# Reading an antibody interface on a Tenascin-X-like protein

The starting design is an antibody Fv, modelled against a face made mostly of strands on a Tenascin-X-like protein from Boreoeutheria. The structures and binding outcomes here all come from computation, and none has been measured.

Target: MTTEAPSITAPEPPTKPRLGELTVTDATPDSLHLSWTVPEGQFDHFLVQYKNGDGQPKAVRVPGYEGGVTVSGLQPDHKYKMNLYGFHGGQRVGPVSAIG

Starting design: VH: QVQLQQSDAELVKPGASVKISCKASGYTFTDYLMHWVKQKPEQGLEWIGYIDPEDGFTKYNEKFKGKATLTADKSSSTAYMQLNSLTSEDSAVYFCKMGLYLYWGQGTTLTVSS VL: DIVMTQSQKFMSTSLGNRVSVTCKASQNIIIFLAWFQQKPGQSPKTLIYSITKRLSGVPDRFTGSGSGTDFTLTINNVQSEDLAEYFCQQGKGDPPTFGGGTKLEIK

Predicted starting complex, target first:
């Protein structure tokens, strides 16, 4: 047990915010801009996951007050499947996906 | 109550492999990434990687690629880390950790001794 | 890798005092800063994430502050059970990295 004092009351059921659509907007030869919406609730932060052209997994974290991010260092002419997750109290919501 | 129960301490010889388990209870196993961390007494903490227990997606610290392999079993709510080709530099306490910032397992001490 | 520096390895204080543990990142880590407490012989315990947010069950005498590259964990009204090592962690970069720790001794 990692907490010093267990709760006397039953834990509240998990409440998951909703993660909206993920879109790719401004592509350059080595970057993509991703945009998304949060139609319900709030997230502490987001995680964008993808694989580089050599198959290596990559991850970028974004503060919860942001609705987009530019992912850089990408290989030109490579299609990337971008997965977006939202985190609320560490609890994962998603993914939502887009290809760029 | 969230609990991460890790397997017992291991004493092994160089060149061997070991598989450390981390059994989760008190939460929905697939709702959180499972992270792994190495701690040496004089060198502090190093992040090893994470696994997404929903689909098995893994991401590793470059330092541990080839050294560590992360897996998870949804049916038993258990995450595993296998360490290969052990050397004395792998002697440490290893922790599983729920999410990037939340709850830590009790640790598993690994001693690699010739 | 982003280097997290805790310049003071040891600190000593008395019960009831206020102490500040500092942590410096080698580059801007935005909000992705956490603090952990590790008591002797125990696993780490998360105190604070996202610079200022206390995890449930953490006493309010623990506060986090800072921005950009300079961060502080402040422990007000130090209690005997606060004898521990304190680590910072950044979660912005790949990989996430930890500070070297600060051991707090209570006289």
């Amino acid at each position: 047990m990692t907490t010093e004092a267990p709760s006397i009351t039953a834990p509240e059921p998990p409440t998951k915010p909703r993660l909206g659509e993920l879109t790719v907007t401004d592509a350059t030869p080595d970057s993509l801009h991703l945009s998304w919406t949060v139609p319900e609730g709030q997230f502490d932060h987001f995680l964008v996951q993808y694989k580089n052209g050599d198959g290596q997994p990559k991850a970028v974290r974004v503060p919860g007050y942001e609705g987009g991010v530019t992912v850089s260092g990408l290989q030109p002419d490579h299609k990337y499947k971008m997965n977006l997750y939202g985190f609320h109290g560490g609890q994962r919501v998603g993914p939502v996906s887009a290809i760029g | 109550q969230v609990q991460l129960q890790q397997s017992d301490a291991e004493l092994v010889k160089p060149g061997a492999s070991v598989k450390i388990s981390c059994k989760a209870s008190g939460y929905t196993f697939t709702d959180y990434l499972m992270h792994w961390v190495k701690q040496k007494p004089e060198q502090g903490l190093e992040w090893i990687g994470y696994i997404d227990p929903e689909d098995g997606f893994t991401k590793y610290n470059e330092k541990f690629k080839g050294k560590a392999t992360l897996t998870a079993d949804k049916s038993s709510s258990t995450a595993y880390m296998q360490l290969n080709s052990l050397t004395s530099e792998d002697s440490a306490v290893y922790f599983c950790k729920m999410g990037l910032y939340l709850y830590w397992g009790q640790g598993t001490t690994l001693t690699v001794s010739s | 890798d982003i280097v997290m520096t805790q310049s003071q390895k040891f600190m000593s204080t008395s019960l009831g005092n206020r102490v500040s543990v500092t942590c410096k990142a080698s580059q801007n880590i935005i909000i992705f800063l956490a603090w952990f407490q590790q008591k002797p012989g125990q696993s780490p315990k998360t105190l604070i994430y996202s610079i200022t947010k206390r995890l449930s069950g953490v006493p309010d005498r623990f506060t986090g502050s800072g921005s950009g590259t300079d961060f502080t964990l402040t422990i007000n009204n130090v209690q005997s059970e606060d004898l521990a090592e304190y680590f910072c962690q950044q979660g912005k970069g790949d990989p996430p990295t930890f500070g070297g720790g600060t051991k707090l001794e209570i006289k």

Numbering is sequential along each chain. Binder residues are marked heavy or light, and all others are the target's.

Heavy CDR-H1 lies against Phe87 and Gly90 through Arg92, while CDR-H2 covers Gln49 and Pro57 through Ala59. Heavy Leu100 rests on Arg61, and light Phe32 spans His45 and Arg61 through Pro63. Each variant is built on and compared with the template, the best design so far.

## Light p.Gly93Thr

Problem: Would this replacement give a stronger or weaker predicted binder?

Solution: Stronger, and the variant becomes the template. Neither residue at this CDR-L3 position holds a steady contact. However, Arg61 gains a hydrogen bond from the light Gly91 backbone and a salt bridge from light Asp94, while heavy Lys59 gains Pro57. Threonine is less flexible than glycine and may settle the loop.

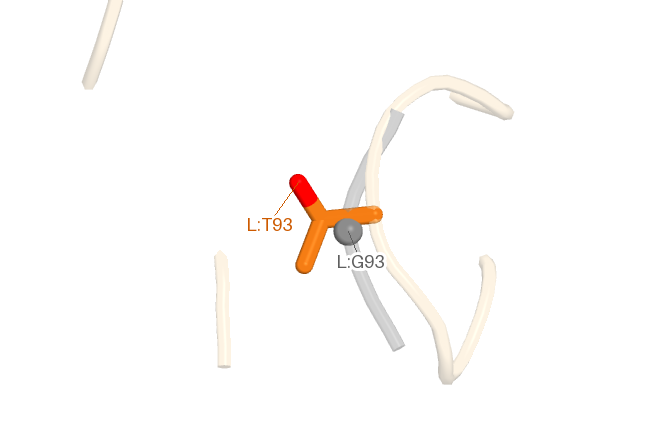
Light p.Gly93Thr has no target residue near enough to draw; close-ups show old side chains gray, new ones orange and target residues blue. Each close-up shows one of several predicted models, with close polar atoms joined by dashes; the text counts only contacts that most of the models share.

## Heavy p.Leu33Glu + light p.Lys53Gln

Problem: Should we expect these replacements to leave binding intact, or change it?

Solution: Change it, much for the worse in the model. Heavy Leu33 packs against Phe87, which glutamate merely grazes. Light Gln53 loses lysine's salt bridge to Asp44, and heavy Lys59 leaves Pro57 through Ala59. Losing either the hydrophobic fit or the charge pair could be responsible.

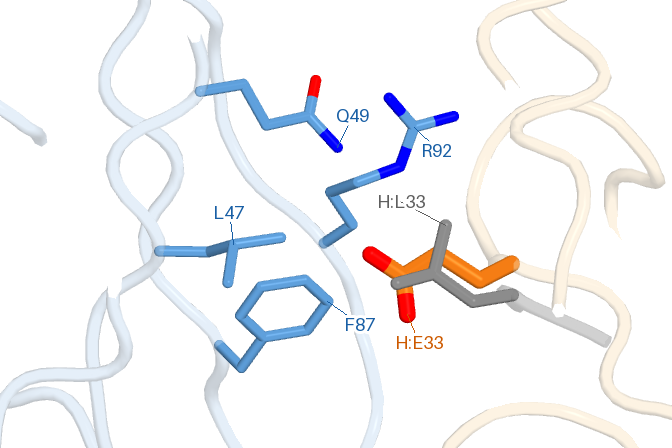
Heavy p.Leu33Glu with target Leu47, Gln49, Phe87 and Arg92.

## Heavy p.Phe57Val + light p.Gly91Arg

Problem: Is this pair favourable or unfavourable for predicted binding?

Solution: Very unfavourable. The variant cannot be placed reliably, so only the old contacts guide us. Valine may be too short to replace heavy Phe57 across Gln49, Lys51 and Pro57. Light Arg91 would bring bulk and like charge toward Arg61.

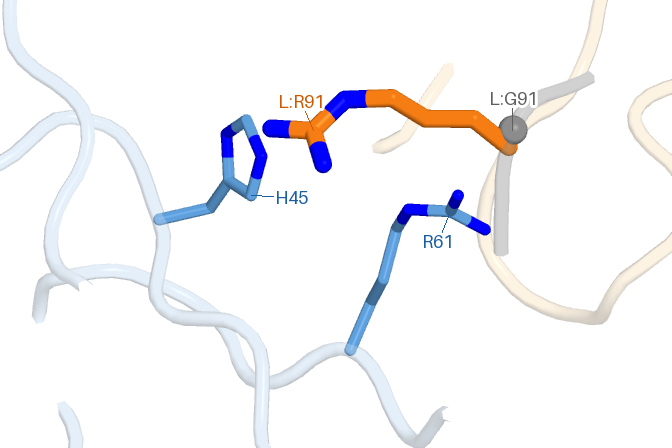
Light p.Gly91Arg on the template's pose, with target His45 and Arg61.

## Light p.Phe32Tyr + light p.Gly91Ser

Problem: With both changes made, would you predict a stronger or weaker binder?

Solution: Much weaker, with no trustworthy pose. In the template, light Phe32 and Gly91 both meet Arg61. Each replacement adds a hydroxyl, which might crowd this region or lack a partner, but their effects cannot be separated.

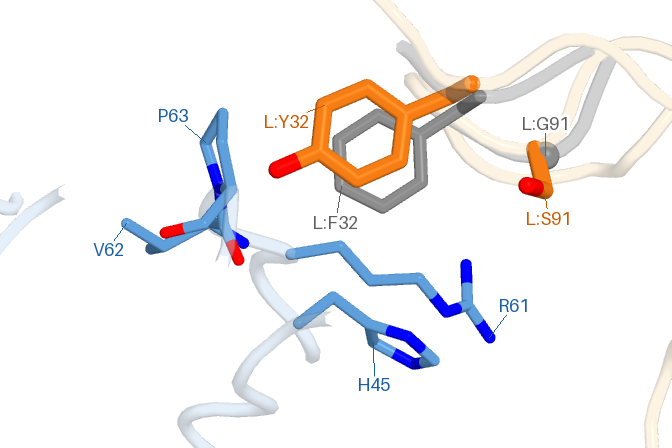
Light p.Phe32Tyr + light p.Gly91Ser on the template's pose, with target His45, Arg61, Val62 and Pro63.

## Heavy p.Phe57Leu + heavy p.Leu100Ile

Problem: Should we expect binding to stay as it is?

Solution: No, it is predicted to fall sharply. Heavy Leu57 only brushes Gln49 and Lys51, heavy Ile100 loses leucine's hold on Arg61, and heavy Lys59 releases Lys58 and Ala59. Both replacements remain hydrophobic, which suggests that shape matters.

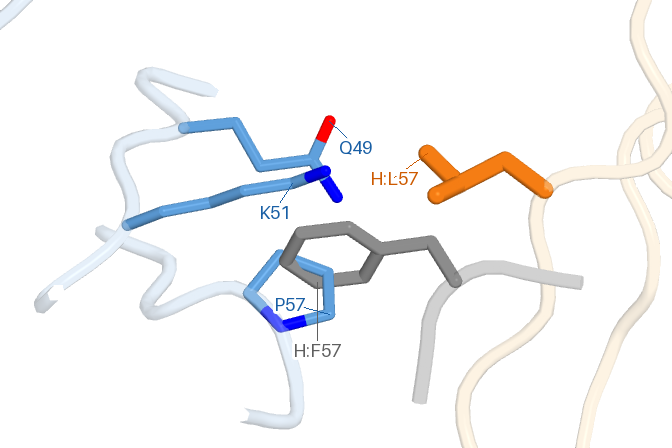
Heavy p.Phe57Leu with target Gln49, Lys51 and Pro57.

## Heavy p.Thr58Tyr + heavy p.Leu100Asp

Problem: Does the model find this pair favourable or unfavourable?

Solution: Neither, so the template stays. Heavy position 58 skims Pro57 either way. In CDR-H3, heavy Asp100 exchanges leucine's packing for a salt bridge to Arg61 and a hydrogen bond to His45, while light Gly91 loses Arg61. Gains and losses may cancel.

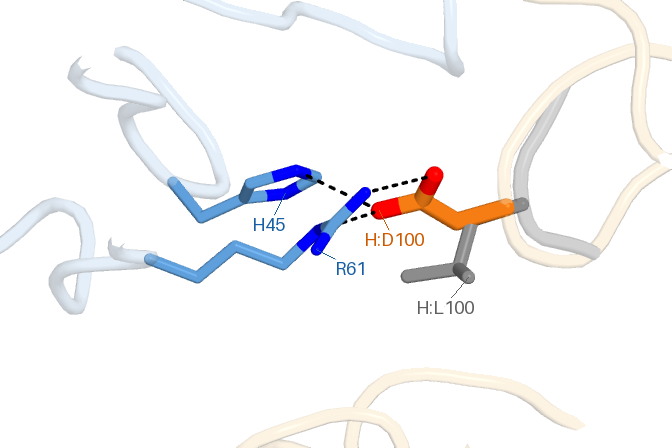
Heavy p.Leu100Asp with target His45 and Arg61.

## Heavy p.Asp52Val

Problem: Would you call the resulting binder stronger or weaker?

Solution: Neither; predicted binding is comparable, and the template stays. Valine gives up aspartate's salt bridge to Arg92 and makes only glancing contacts, while heavy Glu54 now packs against that arginine. The bridge appears dispensable, perhaps because this neighbour compensates.

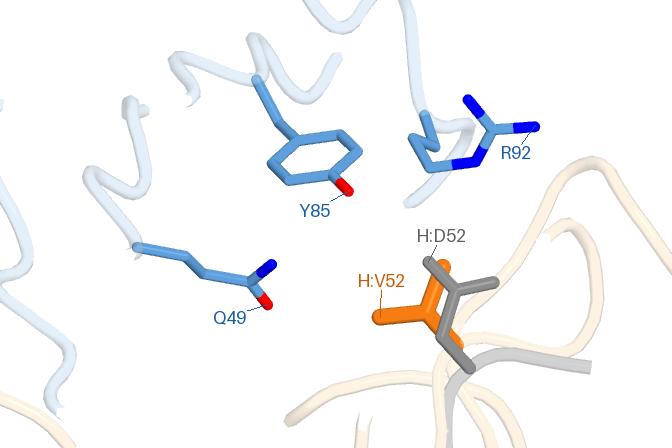
Heavy p.Asp52Val with target Gln49, Tyr85 and Arg92.

## Heavy p.Asp52Gln + light p.Ile30Ala

Problem: Should we expect this pair to preserve binding or alter it?

Solution: Alter it for the better, the model says, giving a new template. Heavy Gln52 trades the salt bridge for hydrogen bonds to Gln49 and Arg92, which suits a longer amide that both donates and accepts. Light Ala30 gives up most packing on Pro63, and light Lys92 gains a hydrogen bond to the Arg61 backbone. Heavy Thr30 loses Arg92, and heavy Lys59 loses Pro57. Neither replacement can claim the gain alone.

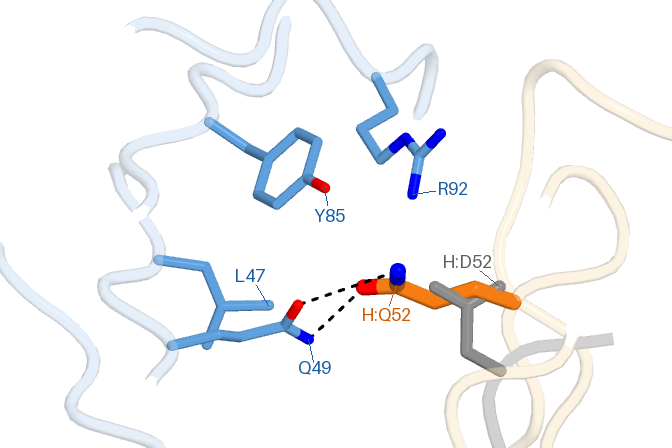
Heavy p.Asp52Gln with target Leu47, Gln49, Tyr85 and Arg92.

## Heavy p.Tyr50Trp + heavy p.Phe57Tyr

Problem: Are these replacements favourable or unfavourable for predicted binding?

Solution: Strongly unfavourable, and the pose is uncertain. Both original CDR-H2 rings meet Gln49, heavy Tyr50 through a hydrogen bond and heavy Phe57 through packing. Enlarging both may overfill that space.

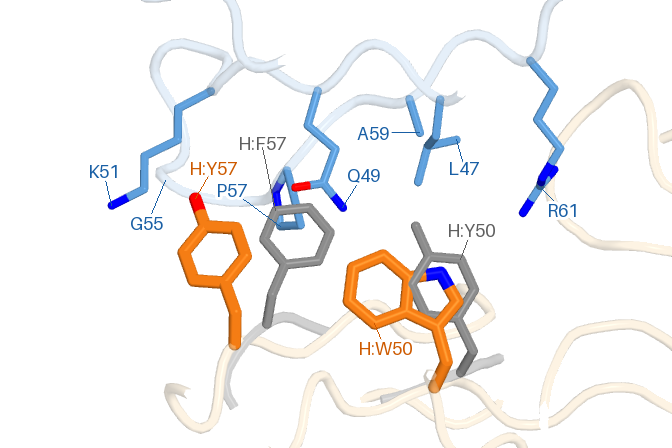
Heavy p.Tyr50Trp + heavy p.Phe57Tyr with target Leu47, Gln49, Lys51, Gly55, Pro57, Ala59 and Arg61.

## Heavy p.Phe57Tyr

Problem: Made alone, would this give a stronger or weaker predicted binder?

Solution: Weaker. Tyrosine keeps the packing on Gln49 and Pro57 and adds Lys51, so the contacts do not explain the decline. Its hydroxyl may be costly to remove from water.

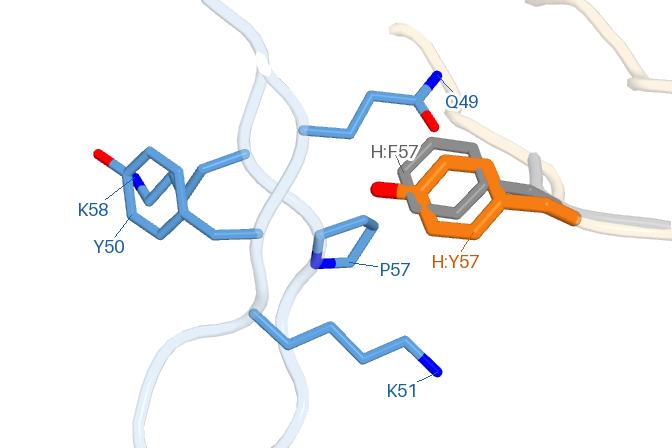
Heavy p.Phe57Tyr with target Gln49, Tyr50, Lys51, Pro57 and Lys58.

## Heavy p.Asp31Phe + heavy p.Leu100Val

Problem: Should we expect binding to hold steady or shift?

Solution: Shift, with a large predicted loss. Heavy Phe31 keeps the packing on Gln91 and the backbone bond to Arg92, but lacks aspartate's hydrogen bond to Gln91. Heavy Val100 loses Arg61, as do light Gly91 and Lys92, although heavy Leu102 gains Gly90. Like isoleucine, valine branches near the backbone and may fit poorly here.

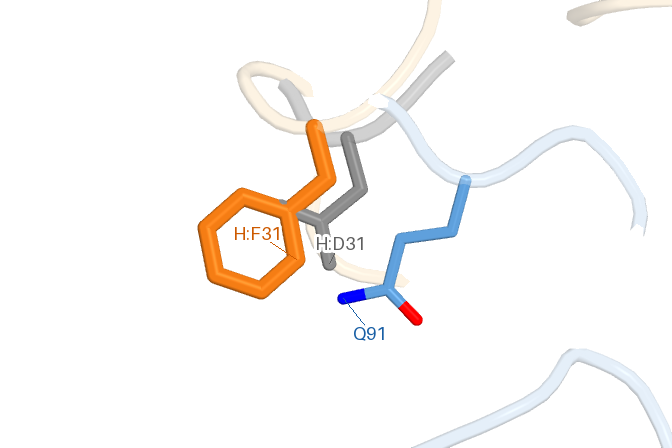
Heavy p.Asp31Phe with target Gln91.

## Light p.Gly91Ala

Problem: Is this replacement favourable or unfavourable?

Solution: Neither; it looks neutral in the model and is not carried forward. The hydrogen bond to Arg61 comes from the backbone, so alanine keeps it. There seems to be room for a methyl group.

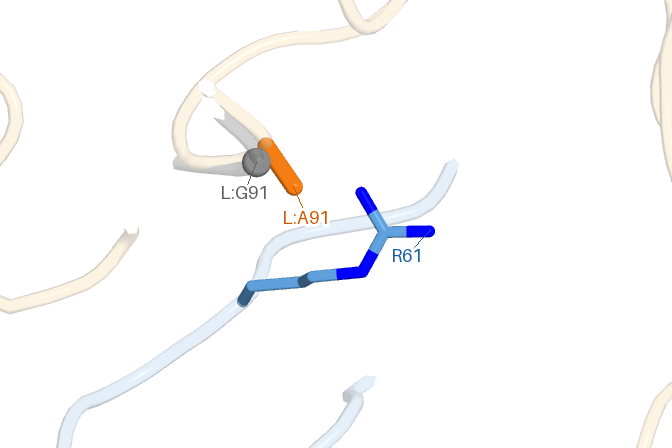
Light p.Gly91Ala with target Arg61.

## Heavy p.Thr58Ser + light p.Pro96Leu

Problem: Would you predict a stronger or weaker binder from this pair?

Solution: Stronger, and it becomes the template. Heavy Ser58 skims Pro57 just as threonine does. Light Leu96 faintly touches Arg61, where proline has no steady contact, and light Gly91 loses its bond to that arginine. These contacts hardly explain the gain, though removing proline might let CDR-L3 relax.

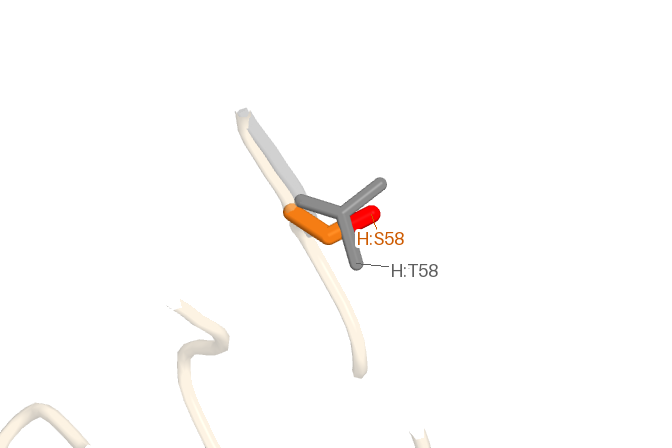
Heavy p.Thr58Ser, with no target residue near enough to draw.

## Heavy p.Gln52Glu + light p.Phe32Leu

Problem: Should we expect these changes to leave binding as it is?

Solution: No, they change it for the worse in the model. Heavy Glu52 keeps the Gln49 hydrogen bond and forms a salt bridge with Arg92. Light Leu32 retains His45 but loses phenylalanine's coverage of Arg61 through Pro63. Light Ile31 moves from Pro63 to Tyr65, and heavy Leu100 gains His45. The missing ring is a plausible cause, though it is not tested alone.

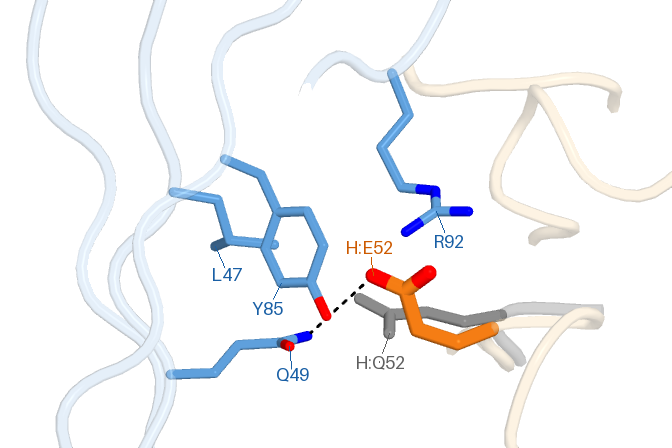
Heavy p.Gln52Glu with target Leu47, Gln49, Tyr85 and Arg92.

## Heavy p.Tyr32Ile + light p.Asp94Ala

Problem: Is this combination favourable or unfavourable for predicted binding?

Solution: Highly unfavourable, and no dependable pose emerges. The variant removes both the heavy Tyr32 ring lying on Gly90 and Gln91 and the light Asp94 charge paired with Arg61. Either could be an anchor.

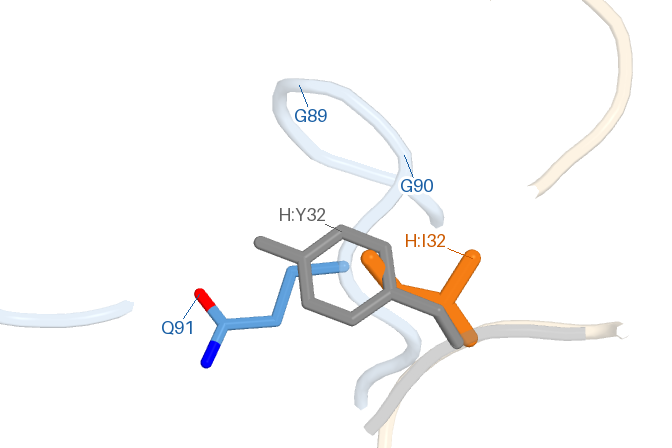
Heavy p.Tyr32Ile on the template's pose, with target Gly89, Gly90 and Gln91.

## Heavy p.Tyr50Phe

Problem: Would the resulting binder be stronger or weaker?

Solution: Neither; the prediction is much the same, and the template stays. Without the hydroxyl, the ring loses its hydrogen bond to Gln49 and packs against Ala59. Heavy Gln52 adds a hydrogen bond to Tyr85 and packing on Tyr85 and Arg92, possibly making up the difference.

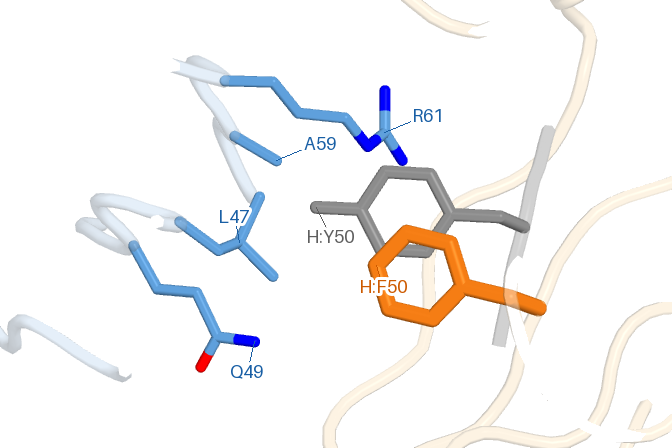
Heavy p.Tyr50Phe with target Leu47, Gln49, Ala59 and Arg61.

## Heavy p.Gln52Glu + heavy p.Phe57Tyr

Problem: Should we expect this pair to maintain binding or change it?

Solution: Change it, for the worse as modelled. Heavy Glu52 forms a salt bridge with Arg92 but loses Gln49. Heavy Tyr57 gains a hydrogen bond to the Lys58 backbone and gives up Lys51. Tyrosine alone lowered the prediction earlier, so glutamate's share is unclear.

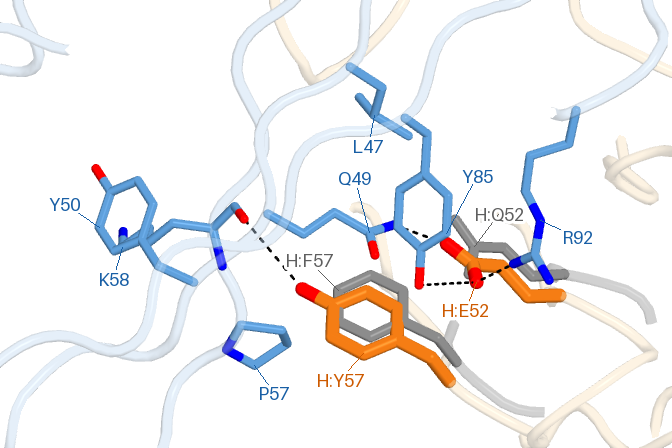
Heavy p.Gln52Glu + heavy p.Phe57Tyr with target Leu47, Gln49, Tyr50, Pro57, Lys58, Tyr85 and Arg92.

## The final design

The best design carries heavy p.Asp52Gln + p.Thr58Ser and light p.Ile30Ala + p.Gly93Thr + p.Pro96Leu. Its interface is modelled confidently, and its predicted binding is far better than the start's.

Final design: VH: QVQLQQSDAELVKPGASVKISCKASGYTFTDYLMHWVKQKPEQGLEWIGYIQPEDGFSKYNEKFKGKATLTADKSSSTAYMQLNSLTSEDSAVYFCKMGLYLYWGQGTTLTVSS VL: DIVMTQSQKFMSTSLGNRVSVTCKASQNIAIFLAWFQQKPGQSPKTLIYSITKRLSGVPDRFTGSGSGTDFTLTINNVQSEDLAEYFCQQGKTDPLTFGGGTKLEIK

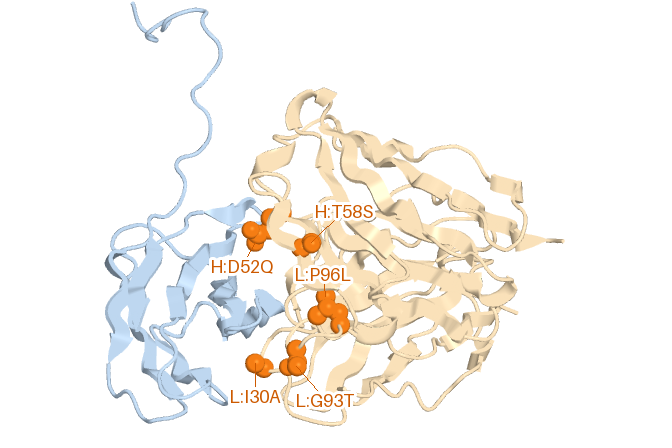
The final complex, with the target pale blue, the binder pale orange and side chains that differ from the start as orange spheres.

## What this target wants

The predictions favour surrounding Arg61 with an acid at light 94, a hydrogen bond from light Lys92, and leucine or possibly aspartate at heavy 100. Nearby, they favour a small residue at light 91, threonine at light 93 and phenylalanine at light 32.

Around Gln49, they favour phenylalanine at heavy 57, tyrosine or phenylalanine at heavy 50, and glutamine at heavy 52, where a salt bridge to Arg92 seems unnecessary. They also support keeping heavy Asp31, Tyr32 and Leu33 against Gln91, Gly90 and Phe87, and light Lys53 opposite Asp44.

The clearest thing to avoid is tyrosine at heavy 57. Smaller side chains there, isoleucine or valine at heavy 100, and replacement of either chain's ring at position 32 also accompany predicted losses, although that evidence comes only from paired changes.